Designing a nanobody against a Rothia kristinae lipoprotein

The target is an LppP/LprE family lipoprotein from Rothia kristinae, or possibly one domain of it. The site lies mostly on its strands and mixes small hydrophobic side chains with charged ones. The binder is a 114-residue nanobody, numbered sequentially rather than by an antibody scheme.

Target sequence: MTAQQALESALPQVPQFDDGERWAWDASTADTGGFSDCAQLSWITVGIQGATGSSPYQILLFHRGEFIGPATERAYGFAPRVQRIDDAAIQVTYRWAGRGETTAGASRTAVSVFRWNELRGAADRAGELPPT

Starting nanobody: QVQLVETGGGLVQPGGSLRLSCTASGFTISPNFITWYRQAPGKQRELVAVIFDDDSLRNYTDSVRGRFTISRDNTKNMVYLQMNSLKPEDTAVYYCNVENSDSWGQGTQVTVSS

Here is the predicted structure of the unmutated complex.
Amino acid sequence: MTAQQALESALPQVPQFDDGERWAWDASTADTGGFSDCAQLSWITVGIQGATGSSPYQILLFHRGEFIGPATERAYGFAPRVQRIDDAAIQVTYRWAGRGETTAGASRTAVSVFRWNELRGAADRAGELPPT
Amino acid sequence: QVQLVETGGGLVQPGGSLRLSCTASGFTISPNFITWYRQAPGKQRELVAVIFDDDSLRNYTDSVRGRFTISRDNTKNMVYLQMNSLKPEDTAVYYCNVENSDSWGQGTQVTVSS
Repeated sequence: MTAQQALESALPQVPQFDDGERWAWDASTADTGGFSDCAQLSWITVGIQGATGSSPYQILLFHRGEFIGPATERAYGFAPRVQRIDDAAIQVTYRWAGRGETTAGASRTAVSVFRWNELRGAADRAGELPPT
Repeated sequence: QVQLVETGGGLVQPGGSLRLSCTASGFTISPNFITWYRQAPGKQRELVAVIFDDDSLRNYTDSVRGRFTISRDNTKNMVYLQMNSLKPEDTAVYYCNVENSDSWGQGTQVTVSS
């Protein structure tokens, strides 16, 4: 299964509402470099149509090429940095604008680690998410 | 009743070392993942280190990687955070938490100052 095939299969399953906002996910914004149909955990990052500065991104998670859901219930602004830890785990650094910061000056971070849990058939998340 | 108790904090000079302990009661740490967090005054709580049970996977936030080591002893139902080469920016209250629980201990204060 290619990354593009996985993305196209997964996108219709990703919620299009967050905080009462409706979005259209845009496959052309996707970063598929983290996808692997062999890894216990892999990912694709996707943004929205007509994105501006702090536009939301979502991370789509995969187990051996099969979509297992978005990384988080809600999408967060700014493109996250995703780093592979090993075959089953990734570290995600989210960025957010604190009080008094502009979009361009956003300097706050929140770090989470996601790990495939064989027993649950899902990813576990440790760490923080941006405030809501 | 599920409880986590953090111990081992204290005052130390820059470059010093401390070992923090997280003791669980009312549940077993295995097979749960355990995370150390820290919170400095006026700042948001942040991830420091996590240890997962089934393959001993460990991860660290960038600012502590290479200086801190998380470990577990399932026979004692404990998790440790060995902190070496401590810096003033490591000053915080340190907390351990089981699997994103809403239940937090009192934490243990670490103060790094000359």

Initially, the binder's Leu47, Val50 and Phe52 cover target Val111, Val113 and Ala126, while its Phe33 rests against target Asp124, Arg125 and Ala126. Salt bridges include binder Asp55 with target Arg115 and binder Arg45 with target Glu128. All structures here are modeled, and every effect on binding is predicted rather than measured. Each candidate is built from the incumbent, the best design so far.

Q: How is the T35A, L57F, E99N candidate predicted to bind compared with the starting design?

A: More tightly, so it becomes the incumbent. In CDR2, Leu57 meets only target Arg115, whereas Phe57 also reaches Ile85, Asp86, Ala89 and Val113. Binder Ala35 in CDR1 and Asn99 in CDR3 make no lasting contact. The broader ring plausibly helps, though the three edits share the credit.

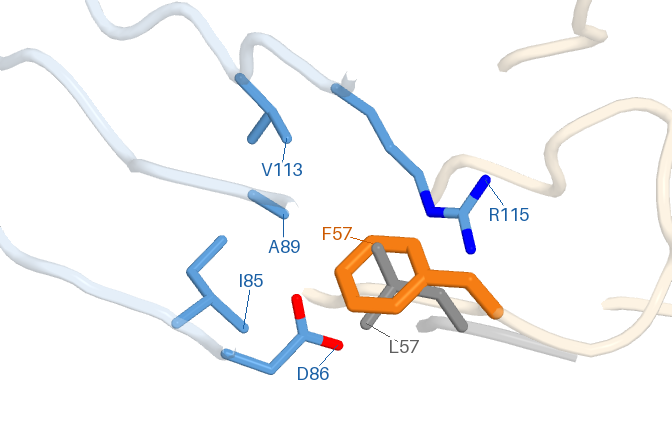
L57F beside target Ile85, Asp86, Ala89, Val113 and Arg115, with the old side chain gray, the new one orange and target residues blue. Each close-up shows one of several predicted models, with close polar atoms joined by dashes; a bond that most other predictions lack is treated as absent in the text.

Q: If the binder carries S56D and R58T, does its predicted binding get stronger?

A: Yes, and both CDR2 edits carry forward. Binder Ser56 only grazes target Arg115, and neither Arg58 nor the two replacements steadily touch the target. The contacts do not explain the gain.

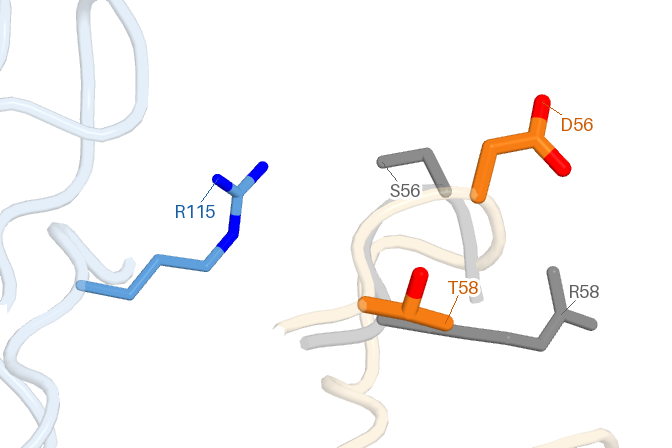
S56D and R58T, shown with target Arg115.

Q: Do D54S and F57A hurt binding?

A: No, predicted binding is essentially unchanged, and the incumbent stays. Binder Ser54 gives up Asp54's salt bridge to target Arg115, and Ala57 keeps only Arg115 among the ring's partners. Framework Leu47 gains contact with target Val113 and Ala126, which may offset these CDR2 losses.

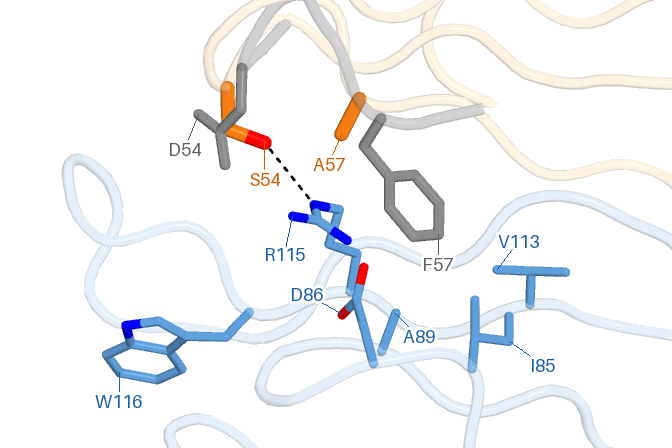
F57A and D54S near target Ile85, Asp86, Ala89 and Arg115.

Q: True or false: with F33Y and F57L, the binder no longer binds as well as the incumbent?

A: False; it is expected to bind about as well, and the edits are not kept. In CDR1, Tyr33 retains Phe33's contacts and adds a hydrogen bond to the backbone of target Arg125. Binder Leu57 loses the ring's reach to target Ile85, Asp86 and Ala89. The effects may cancel, or both may be small.

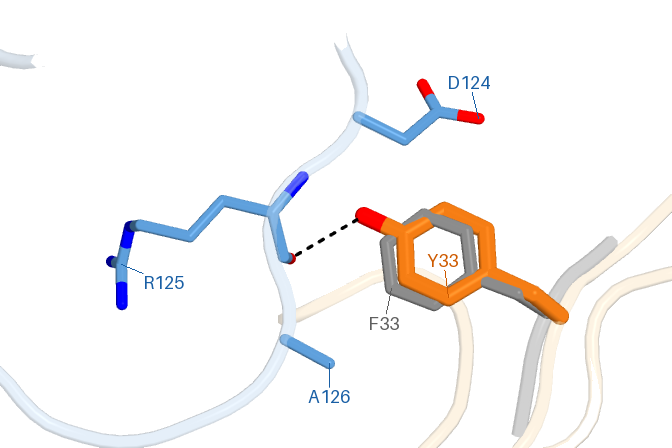
F33Y beside target Asp124, Arg125 and Ala126.

Q: Do D53P and N100D reduce the binder's affinity?

A: Yes, predicted affinity falls sharply, so the incumbent stands. In CDR2, Pro53 loses Asp53's faint touch on target Asn117. In CDR3, Asn100 only brushes target Arg125 and Gly127, while Asp100 forms a salt bridge with Arg125. That looks favorable, so the contacts leave the drop unexplained.

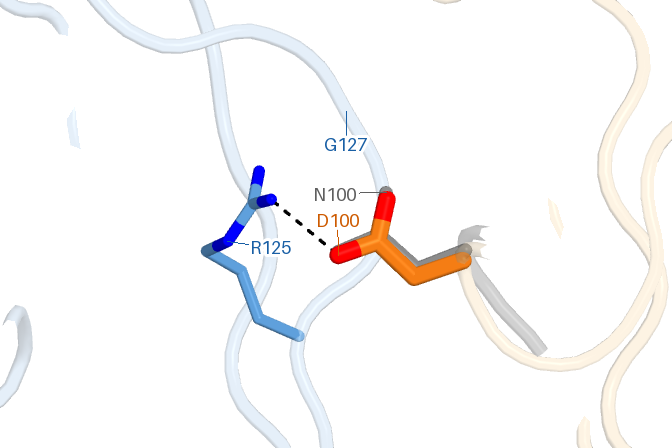
N100D with target Arg125 and Gly127.

Q: How does the F33N, F57Y candidate compare with the incumbent?

A: It is predicted to bind far more weakly and is discarded. It cannot be placed reliably on the target, so its contacts are unknown. Binder Asn33 removes the ring lying against target Asp124 through Ala126, and Tyr57 adds a hydroxyl to the ring beside target Ile85 and Ala89. Burying that polar group could be costly, but neither edit is tested alone.

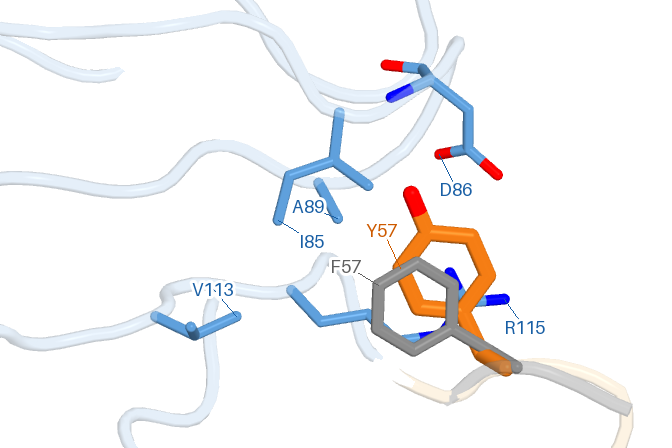
F57Y with target Ile85, Asp86, Ala89, Val113 and Arg115.

Q: If the binder carries F57L and N100D, does binding get stronger?

A: No, modeled binding weakens greatly, and the incumbent remains. Binder Leu57 keeps target Asp86 and Arg115 but loses the hydrophobic Ile85 and Ala89. Binder Asp100 again pairs with target Arg125. Such a bridge may not repay the cost of stripping water from its charges.

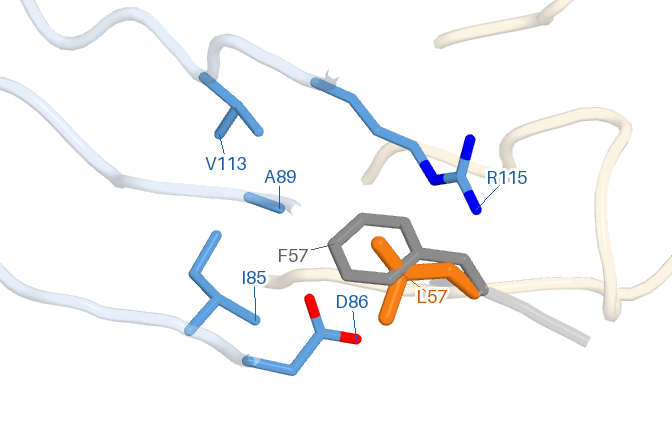
F57L with target Ile85, Asp86, Ala89, Val113 and Arg115.

Q: Do N59S and N100D hurt binding?

A: No, computed binding is about the same, and neither edit is adopted. In CDR2, Ser59 still touches target Val113 but lacks Asn59's contact with target Ile85 and its hydrogen bond to Gln91. Binder Asp100 bridges to target Arg125 once more. N100D is therefore tolerable in some combinations, although none of its three pairings improves the design.

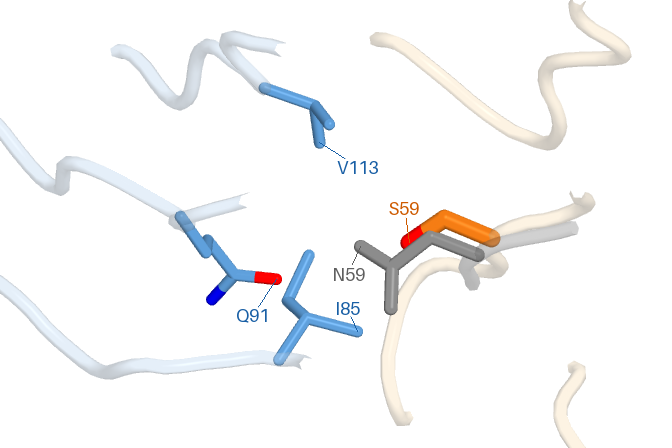
N59S beside target Ile85, Gln91 and Val113.

Q: True or false: with F57S and N100I, the binder falls short of the incumbent?

A: True; it is predicted to bind much less well, and both edits are dropped. No dependable model of the complex emerges. Binder Ser57 removes the ring covering target Ile85 and Ala89, and Ile100 replaces a polar amide near target Arg125 with a greasy branch. Either could contribute.

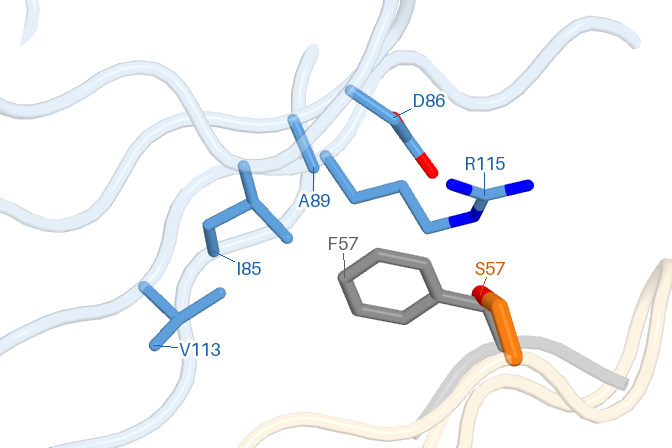
F57S, overlaid on the incumbent's pose, with target Ile85, Asp86, Ala89, Val113 and Arg115.

Q: Do F33Q, V50D and N59F reduce affinity?

A: Yes, the predicted loss is large, and the incumbent holds. The candidate's position on the target is uncertain. Val50 in CDR2 normally rests on target Ala126, so aspartate might bury an unpaired charge. The binder also loses the Phe33 ring and the Asn59 amide that bonds to target Gln91, so no single edit takes the blame.

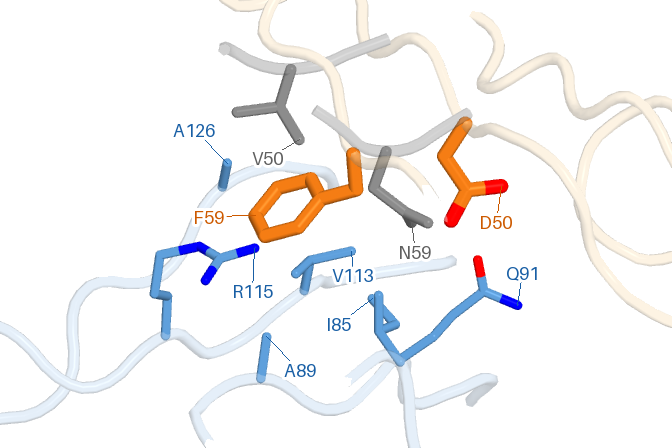
N59F and V50D with target Ile85, Gln91, Val113 and Ala126.

Q: How does the F33S, D53P candidate bind relative to the incumbent?

A: It is predicted to bind more tightly and takes over as incumbent. Binder Ser33 covers less surface than Phe33, but keeps target Ala126 and hydrogen-bonds to the backbone of Arg125. Binder Pro53 now lies against target Asp124, as does Phe52, while binder Asp54 loses its bridge to target Arg115. Proline makes no steady contact when paired with N100D, so the smaller residue at 33 may let CDR2 settle differently.

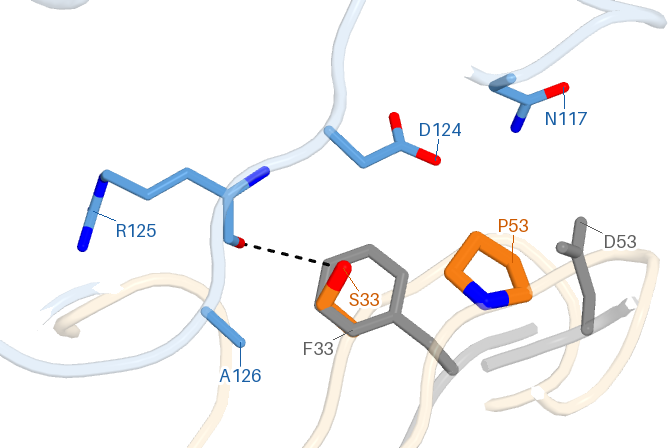
F33S and D53P with target Asn117, Asp124, Arg125 and Ala126.

Q: If the binder carries F52I and D54R, does binding strengthen?

A: No, it is expected to stay about level, leaving the incumbent in place. In CDR2, Ile52 keeps Phe52's contacts with target Val113, Arg115 and Ala126 but loses Asp124 and Arg125. Binder Arg54 leans on target Leu119 just as Asp54 does. This suggests that 52 can do without a ring and that the charge at 54 matters little.

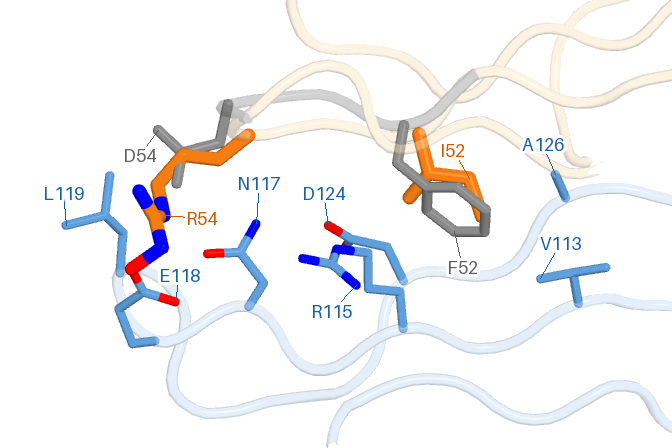
F52I and D54R with target Val113, Arg115, Leu119, Asp124 and Ala126.

Q: Do F52W and N100Y hurt binding?

A: Yes, predicted binding suffers badly, and the candidate is set aside. Binder Trp52 loses target Arg125 and Ala126, and Tyr100 finds no steady partner. The nanobody shifts, and its Ser33 trades the backbone bond with target Arg125 for a bond to Asp124. Tryptophan may be too bulky here, though tyrosine could also contribute.

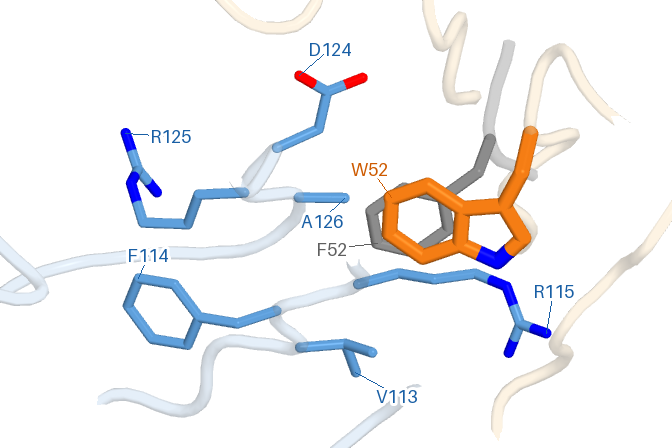
F52W with target Val113, Arg115, Asp124, Arg125 and Ala126.

Q: True or false: with V50Y and F52L, the binder no longer matches the incumbent?

A: True; computed binding is far weaker, so neither edit is kept. There is no trustworthy pose to inspect. In the incumbent, Val50 and Phe52 both press on target Val113 and Ala126. Since isoleucine is tolerated at 52, crowding by Tyr50 seems the likelier cause.

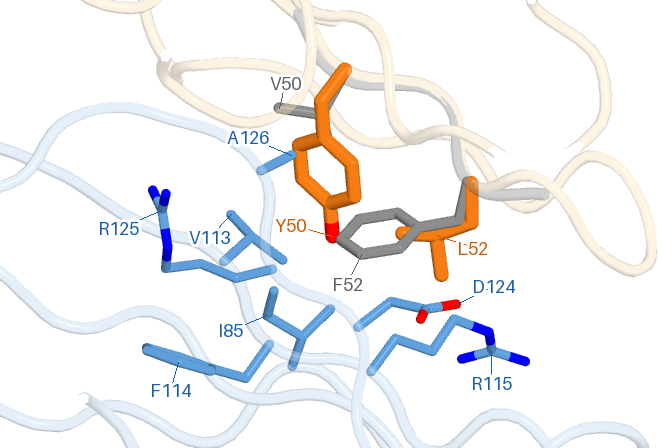
F52L and V50Y, overlaid on the incumbent's pose, with target Val113, Arg115 and Ala126.

Q: Do F52E, D54F and D55Q lower affinity?

A: Yes, predicted affinity drops steeply, and the incumbent is retained. With no reliable placement, the reasons are conjecture. Binder Glu52 would bring a charge to hydrophobic target Val113 and Ala126, Phe54 would add bulk by target Leu119, and neutral Gln55 cannot keep the salt bridge to target Arg115.

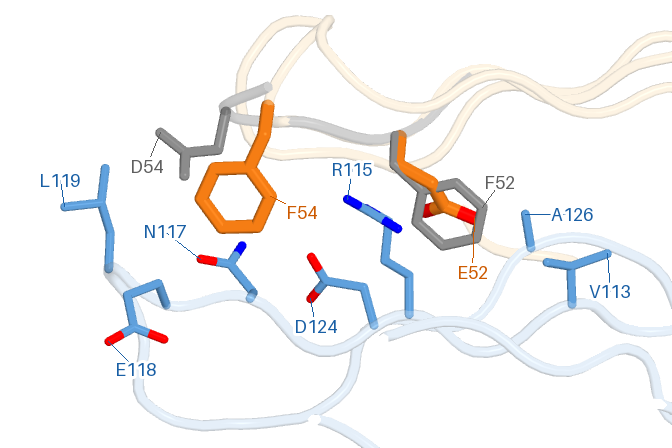
F52E and D54F, overlaid on the incumbent's pose, with target Val113, Arg115, Leu119 and Ala126.

Q: How does the V50T, D55N candidate compare with the incumbent?

A: It is predicted to bind far more weakly and is not adopted. Binder Thr50 keeps target Ala126 but loses Val113, and binder Asn55 loses the bridge to target Arg115. The nanobody shifts, breaking the bonds from its Ser33 and Gln44 to the target backbone. Both edits nearly preserve shape, which points to a need for hydrophobicity at 50, negative charge at 55, or both.

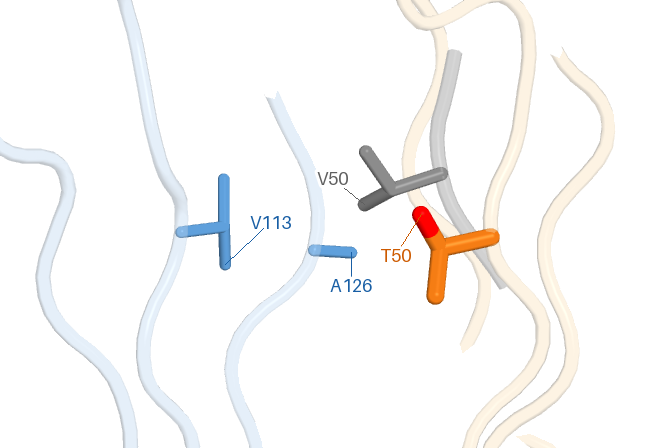
V50T beside target Val113 and Ala126.

The best design carries F33S, T35A, D53P, S56D, L57F, R58T and E99N. It is predicted to bind far better than the starting nanobody, and its interface is modeled with confidence.

Final sequence: QVQLVETGGGLVQPGGSLRLSCTASGFTISPNSIAWYRQAPGKQRELVAVIFPDDDFTNYTDSVRGRFTISRDNTKNMVYLQMNSLKPEDTAVYYCNVNNSDSWGQGTQVTVSS

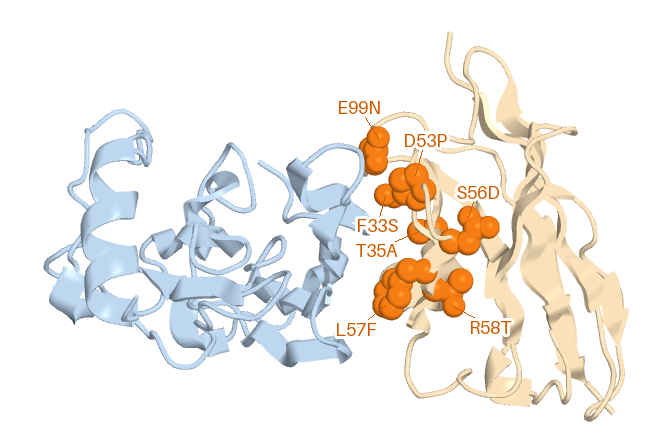
The final complex, with the target pale blue, the binder pale orange and side chains that differ from the start as orange spheres.

The predictions favor a binder that covers target Val111, Val113 and Ala126 with well-fitted hydrophobic side chains: Leu47, a compact Val50, and phenylalanine or perhaps isoleucine at 52. Beside these, they favor an acidic binder Asp55 facing target Arg115, and a small Ser33 paired with Pro53 along target Asp124 through Ala126. Binder Phe57 extends the interface to target Ile85 and Ala89, though smaller nonpolar residues are sometimes tolerated. The unedited framework also takes part, with Tyr37 and Gln44 bonding to the target backbone and Arg45 pairing with target Glu128.

Because every candidate combines edits, the warnings are inferences. The predictions disfavor polarity or bulk at binder position 50, an acid or an oversized ring at 52, a neutral residue at 55 and hydroxyl-bearing residues at 57. They also give no reason to replace binder Asn100, even to gain a salt bridge.